# Designing a minibinder against Bacillota adenylate kinase

Target, adenylate kinase from Bacillota (possibly a single domain): MIILIAGASHTGKTVLAQKLLEKYKYPYLSIDHLKMGLIRSGNTELTPISDETELTTYLWPIVRKMIKTAIENKQNLIVEGCYIPFDWEK

Starting minibinder, 63 residues: MKEIYKELSKVPPEARDVLKFILDNYEDAKNAKQIIVIDDDEEEVYDLKFNEDGSIEFKIIKQ

The site combined a target strand (Ile2 to Ala6) with a target helix (Gly12 to Tyr24). The binder's first strand paired with the target strand through backbone hydrogen bonds, while its second and third helices lay against the target helix. All structures and outcomes here were predicted by modelling, and none was tested experimentally. Each round changed the parent, meaning the best design so far.

## Round 1: E14D

Binder Glu14, in the second helix, rested against target Met1. With E14D, predicted affinity was maintained, and the parent was kept. The shorter aspartate only grazed Met1, suggesting that this contact contributed little.

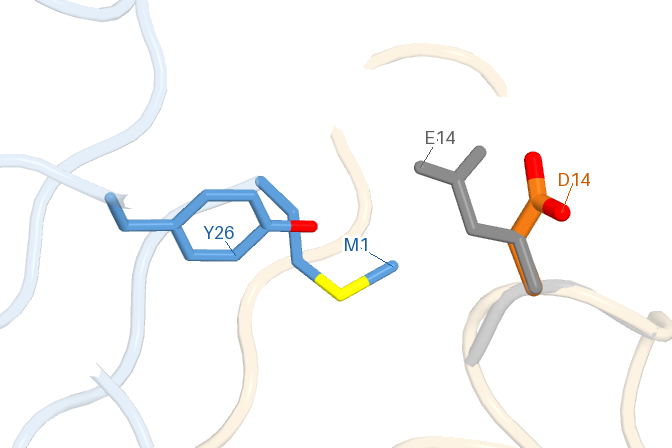
E14D beside target Met1 and Tyr26, with the old side chain gray, the new one orange and target residues blue. Throughout, dashed lines are the polar contacts of just the one model drawn; the text goes by what most predictions agree on, which may be fewer bonds.

## Round 2: I36V/D40A

Binder Ile36 paired with the backbone of target Leu4 and touched both Leu4 and Trp88, while the binder's loop residue Asp40 met target Ile71. For I36V/D40A, computed binding was steady, and neither replacement was kept. Val36 preserved the strand contacts, so a smaller branched side chain apparently sufficed. Ala40 scarcely reached Ile71.

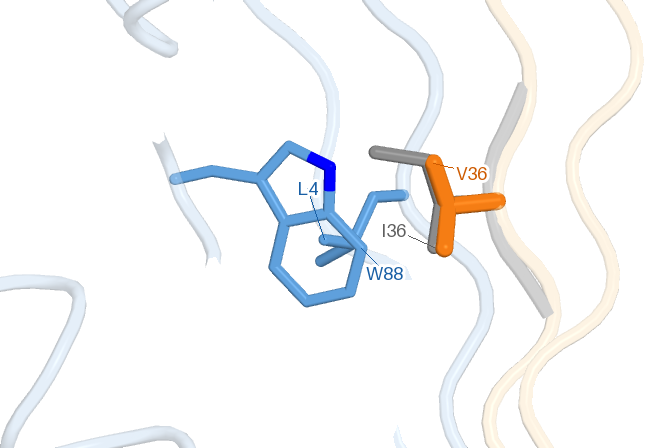
I36V with target Leu4 and Trp88.

## Round 3: D28M/V37F

Binder Asp28, in the third helix, lay against target Val15 and Leu16 and formed a salt bridge with Lys19. Binder Val37, in the first strand, touched target Met1. The sequence containing D28M/V37F was predicted to bind about as tightly as the parent, which stayed.

Met28 touched the same target residues without the salt bridge, and Phe37 met target Ile3 instead of Met1. Binder Asn25 lost its hydrogen bond to Lys19. New nonpolar contacts may have offset the polar losses.

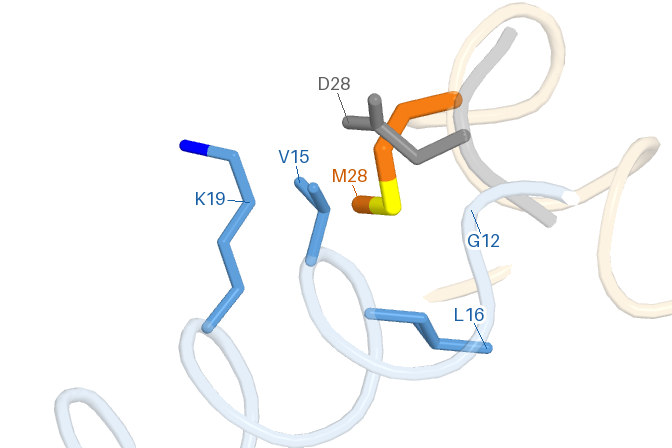
D28M with target Gly12, Val15, Leu16 and Lys19.

## Round 4: Q34A/I35F

In the binder's first strand, Gln34 made a backbone hydrogen bond with target Ala6, and Ile35 touched target Leu16. With Q34A/I35F, the modelled binder gripped the target worse, and the pair was dropped.

The binder shifted: Phe35 took over the pairing with target Leu4 from binder Ile36, and the bond to Ala6 disappeared. This altered strand register probably explained the loss, though neither replacement was tested alone.

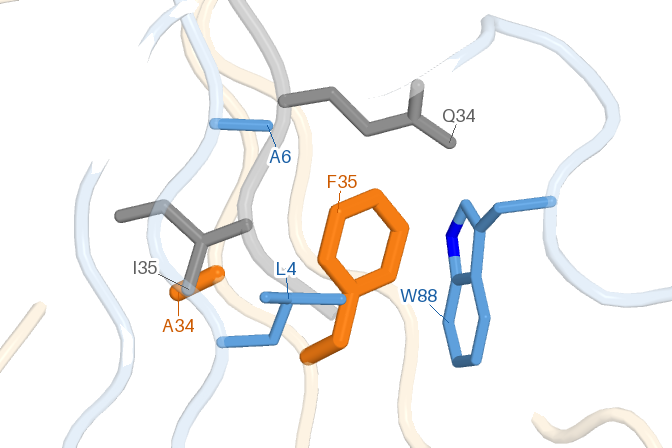
Q34A/I35F with target Leu4, Ala6 and Trp88, the old binder laid onto the new pose.

## Round 5: A29L

Binder Ala29, in the third helix, only brushed target Leu16. In the predictions, A29L appeared neutral and was not adopted. Leucine reached Leu16 properly, but binder Asp28 lost touch with it, so one contact may simply have replaced another.

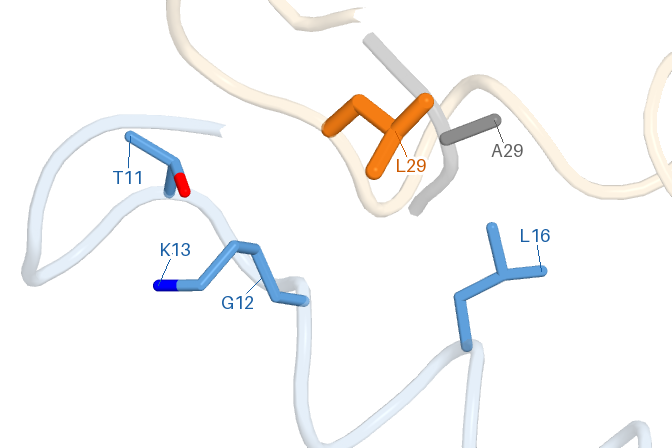
A29L with target Thr11, Gly12, Lys13 and Leu16.

## Round 6: D17S/D40P

Binder Asp17, in the second helix, leaned on target Tyr24 and hydrogen-bonded to it through both backbone and side chain. Binder Asp40 touched target Ile71. Modelling suggested that, upon D17S/D40P, the binder gained affinity, and this design became the parent.

Ser17 kept the hydrogen bonds, and Pro40 still met Ile71, so the contacts did not explain the gain. Proline may have stiffened the loop, or removing negative charge may have helped, but the replacements' effects could not be separated.

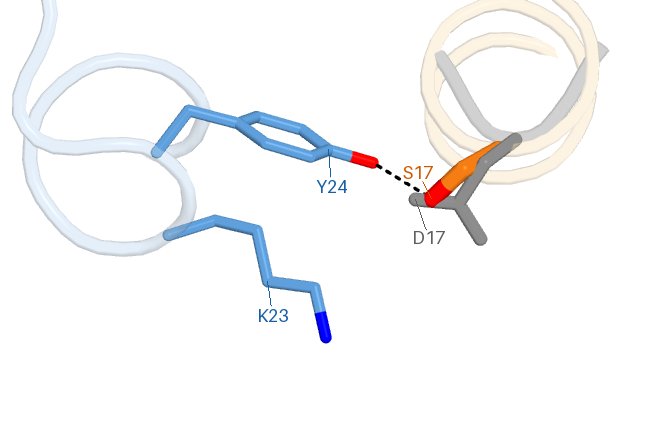
D17S with target Lys23 and Tyr24.

## Round 7: D28F/N31Q

In the binder's third helix, Asp28 met target Val15, Leu16 and Lys19, and Asn31 touched target Thr11 and Gly12. Predicted affinity was maintained with D28F/N31Q, and the parent stood.

Gln31 hydrogen-bonded to target Ser9 and the Gly12 backbone. Phe28 lay against Val15 and Lys19, but that lysine lost its salt bridge and its bond to binder Asn25. Gains and losses plausibly cancelled.

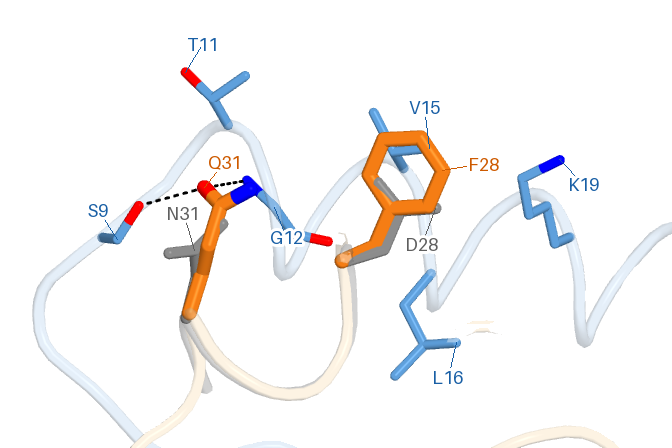
D28F/N31Q with target Ser9, Gly12, Val15 and Lys19.

## Round 8: F21I/K33F

Binder Phe21, in the second helix, spanned target Lys19, Leu20, Lys23 and Tyr24, while the binder's loop residue Lys33 touched target Gly7. For F21I/K33F, computed binding was lower, and both were discarded.

Ile21 no longer reached Lys19, Phe33 turned to target Leu16, and binder Ser17 lost its backbone bond to Tyr24. The broad ring at position 21 probably covered the target helix better, although K33F could also have been responsible.

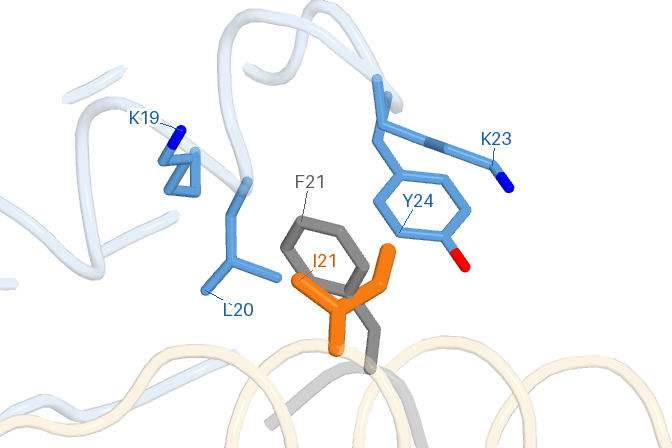
F21I with target Lys19, Leu20, Lys23 and Tyr24.

## Round 9: N25L/V45L

Binder Asn25, in a loop, hydrogen-bonded to target Lys19, and binder Val45, in the second strand, touched target Trp88. The sequence containing N25L/V45L was predicted to bind more loosely and was set aside.

Leu25 exchanged the hydrogen bond for nonpolar contact with target Leu16 and Lys19, and Leu45 stayed on Trp88. That bond had vanished without net cost in rounds 3 and 7, so the fit of either leucine may have mattered more.

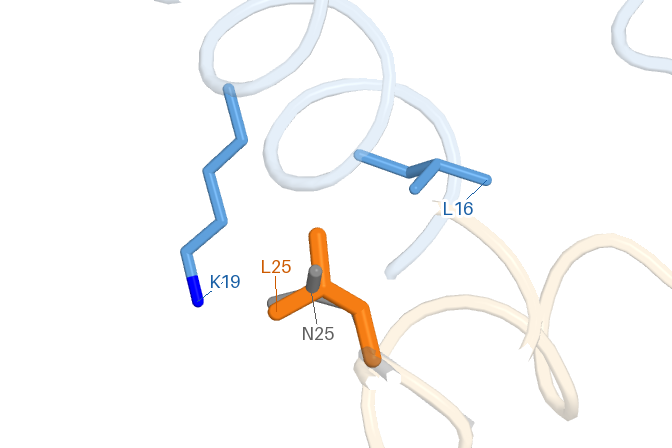
N25L with target Leu16 and Lys19.

## Round 10: I38L

Binder Ile38, in the first strand, paired with the backbone of target Ile2 and touched Ile2 and Trp88. With I38L, the modelled grip was about the same, and isoleucine stayed. Leucine kept those interactions and added target Leu4, suggesting that either aliphatic shape suited this hydrophobic patch.

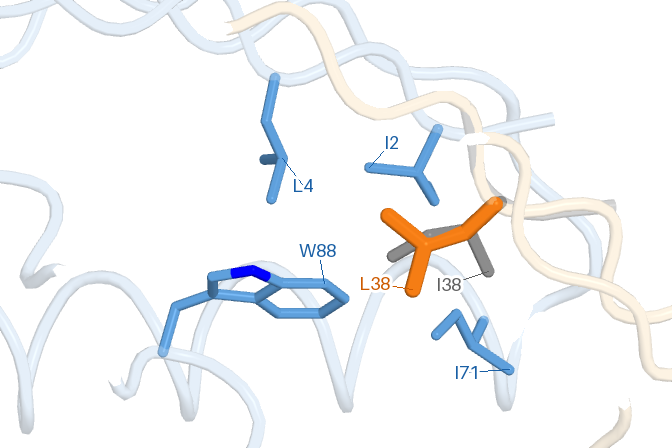
I38L with target Ile2, Leu4, Ile71 and Trp88.

## Round 11: A15M

Binder Ala15, in the second helix, sat against target Met1. A15M appeared to compromise predicted binding and was rejected. Methionine still touched Met1, but binder Val18 lost target Ile3, and binder Asp39 lost Met1. The longer side chain may have crowded the target's N-terminus.

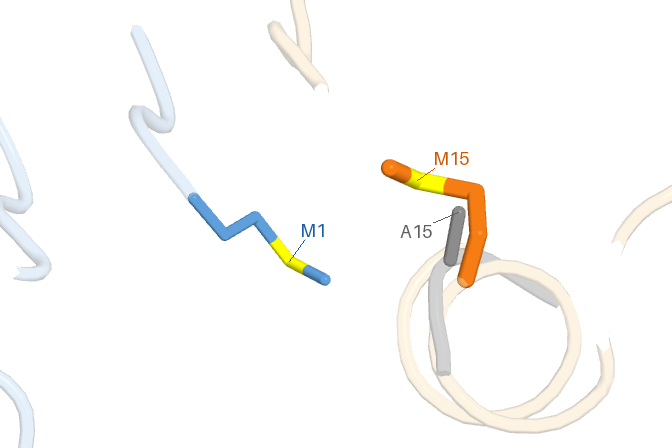
A15M with target Met1.

## Round 12: D28E

Binder Asp28 paired its charge with target Lys19 and touched Val15 and Leu16. Modelling suggested that the binder retained its affinity upon D28E, leaving the parent unchanged. Glutamate reproduced these interactions, so the extra length apparently offered nothing.

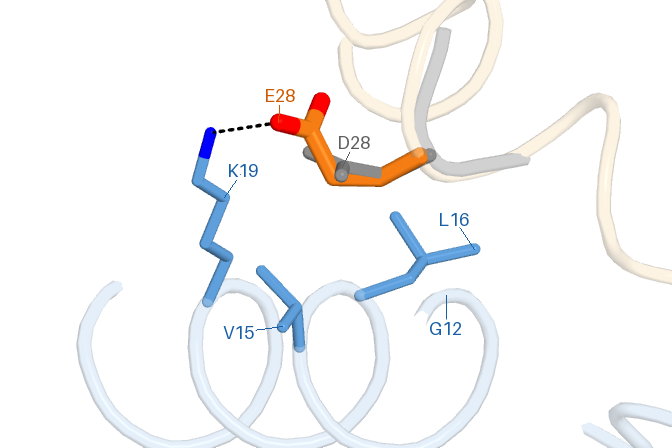
D28E with target Gly12, Val15, Leu16 and Lys19.

## Round 13: K33N

Binder Lys33 lay against target Gly7. With K33N, computed affinity was maintained, and lysine stayed. Asn33 traded that contact for a backbone hydrogen bond with target Ala6, suggesting that neither the long side chain nor its charge was needed.

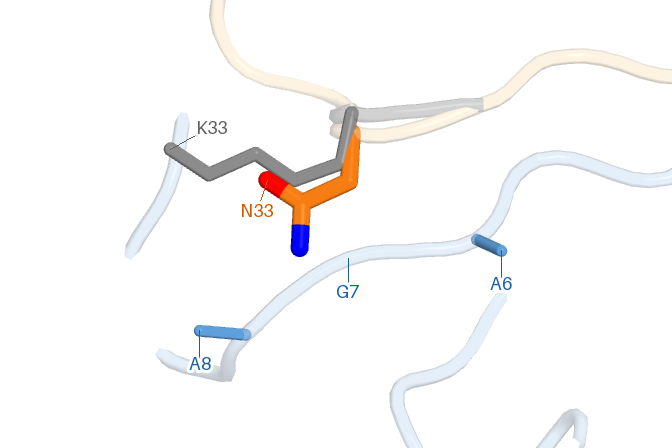
K33N with target Ala6, Gly7 and Ala8.

## Round 14: I22M

Binder Ile22, in the second helix, made only glancing contact with target Leu20. For I22M, predicted binding was lower, and the replacement was dropped. Met22 reached target Leu16 and Leu20, but binder Phe21 lost target Tyr24, and binder Asp28 lost target Val15. Methionine may have gained its contacts by displacing better-placed neighbours.

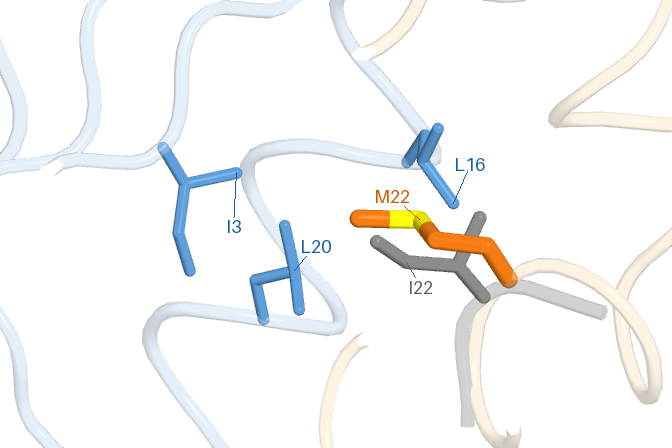
I22M with target Ile3, Leu16 and Leu20.

## Round 15: V18I/D28R

Binder Val18, in the second helix, touched target Ile3 and Tyr24, with a backbone hydrogen bond to the latter. Binder Asp28 met target Val15, Leu16 and Lys19. The sequence containing V18I/D28R bound with similar predicted tightness and was not carried forward.

Ile18 added target Met1 and Tyr26 but lacked the hydrogen bond. Arg28 kept only Val15, perhaps repelled by Lys19. Broader packing at position 18 could have masked a cost at 28.

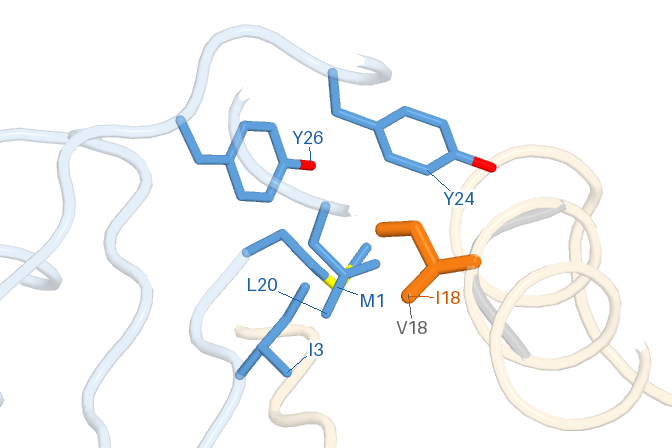
V18I with target Met1, Ile3, Leu20, Tyr24 and Tyr26.

## Round 16: E14K

In this parent, binder Glu14 hardly reached target Met1. With E14K, the modelled binder gripped about equally well, and the parent remained. Lysine settled against Met1. Together with round 1, this suggested little preference for charge or length here.

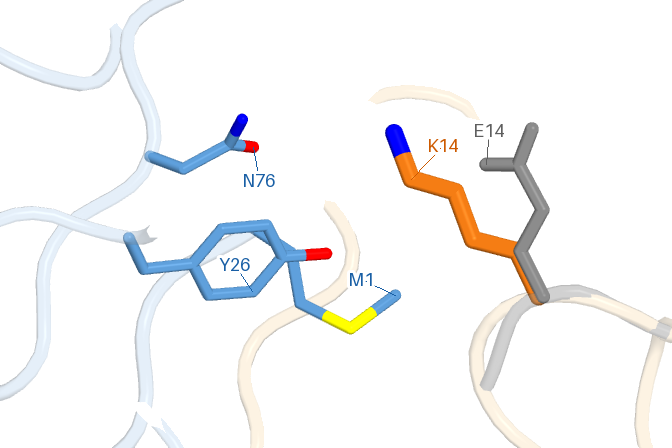
E14K with target Met1, Tyr26 and Asn76.

## Round 17: I61K

Binder Ile61, in the third strand, just grazed target Glu89. I61K appeared to boost predicted binding and was adopted. Lys61 formed a salt bridge with Glu89. The replacement was made alone, and the likely reason for the gain was that a long, positive side chain complemented a carboxylate as isoleucine could not.

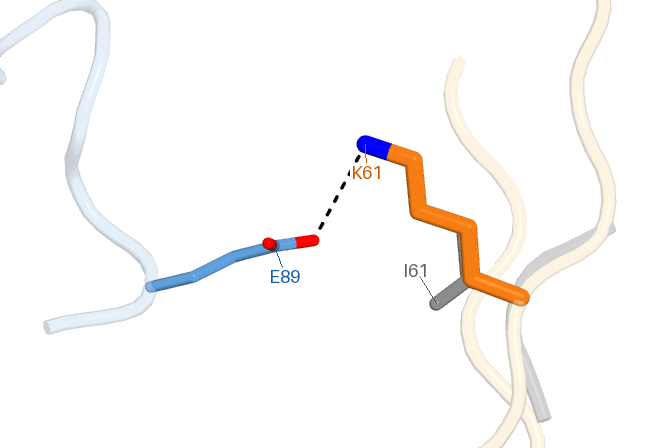
I61K with target Glu89.

## The final design

The best design carried D17S/D40P/I61K. It was predicted to bind far better than the starting design, and its interface was modelled with confidence.

Final sequence: MKEIYKELSKVPPEARSVLKFILDNYEDAKNAKQIIVIDPDEEEVYDLKFNEDGSIEFKIKKQ

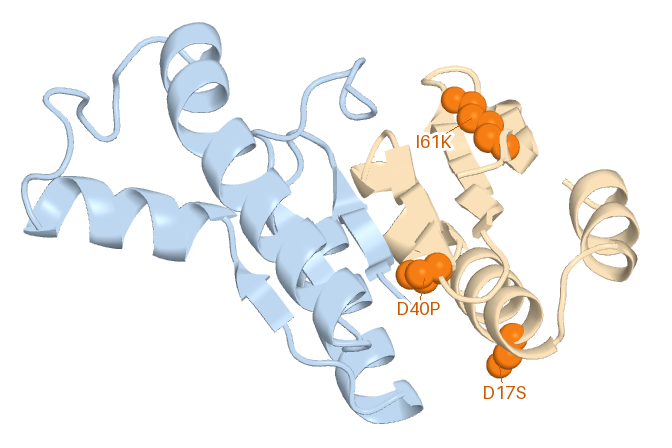
The final complex, with the target pale blue, the binder pale orange and the side chains changed by D17S/D40P/I61K as orange spheres.

## What this target wants from a binder

The predictions favored a binder strand held in register, with positions 34, 36 and 38 paired to target Ala6, Leu4 and Ile2. Aliphatic side chains at 36, 38 and 45 covered the patch around target Trp88. Along the target helix, the favored binder had a branched hydrophobic residue at 18, phenylalanine at 21, and small hydrogen-bonding residues at 17 and 25. Gains came from Ser17 and Pro40 together, and from a lysine at 61 facing target Glu89.

Binder positions 14 and 28 tolerated varied chemistry, although most replacements at 28 came with a second change. The predictions disfavored methionine at 15 or 22, along with the pairs Q34A/I35F, F21I/K33F and N25L/V45L. Overall, they favored preserving the existing packing and matching a target charge at its edge over adding hydrophobic bulk.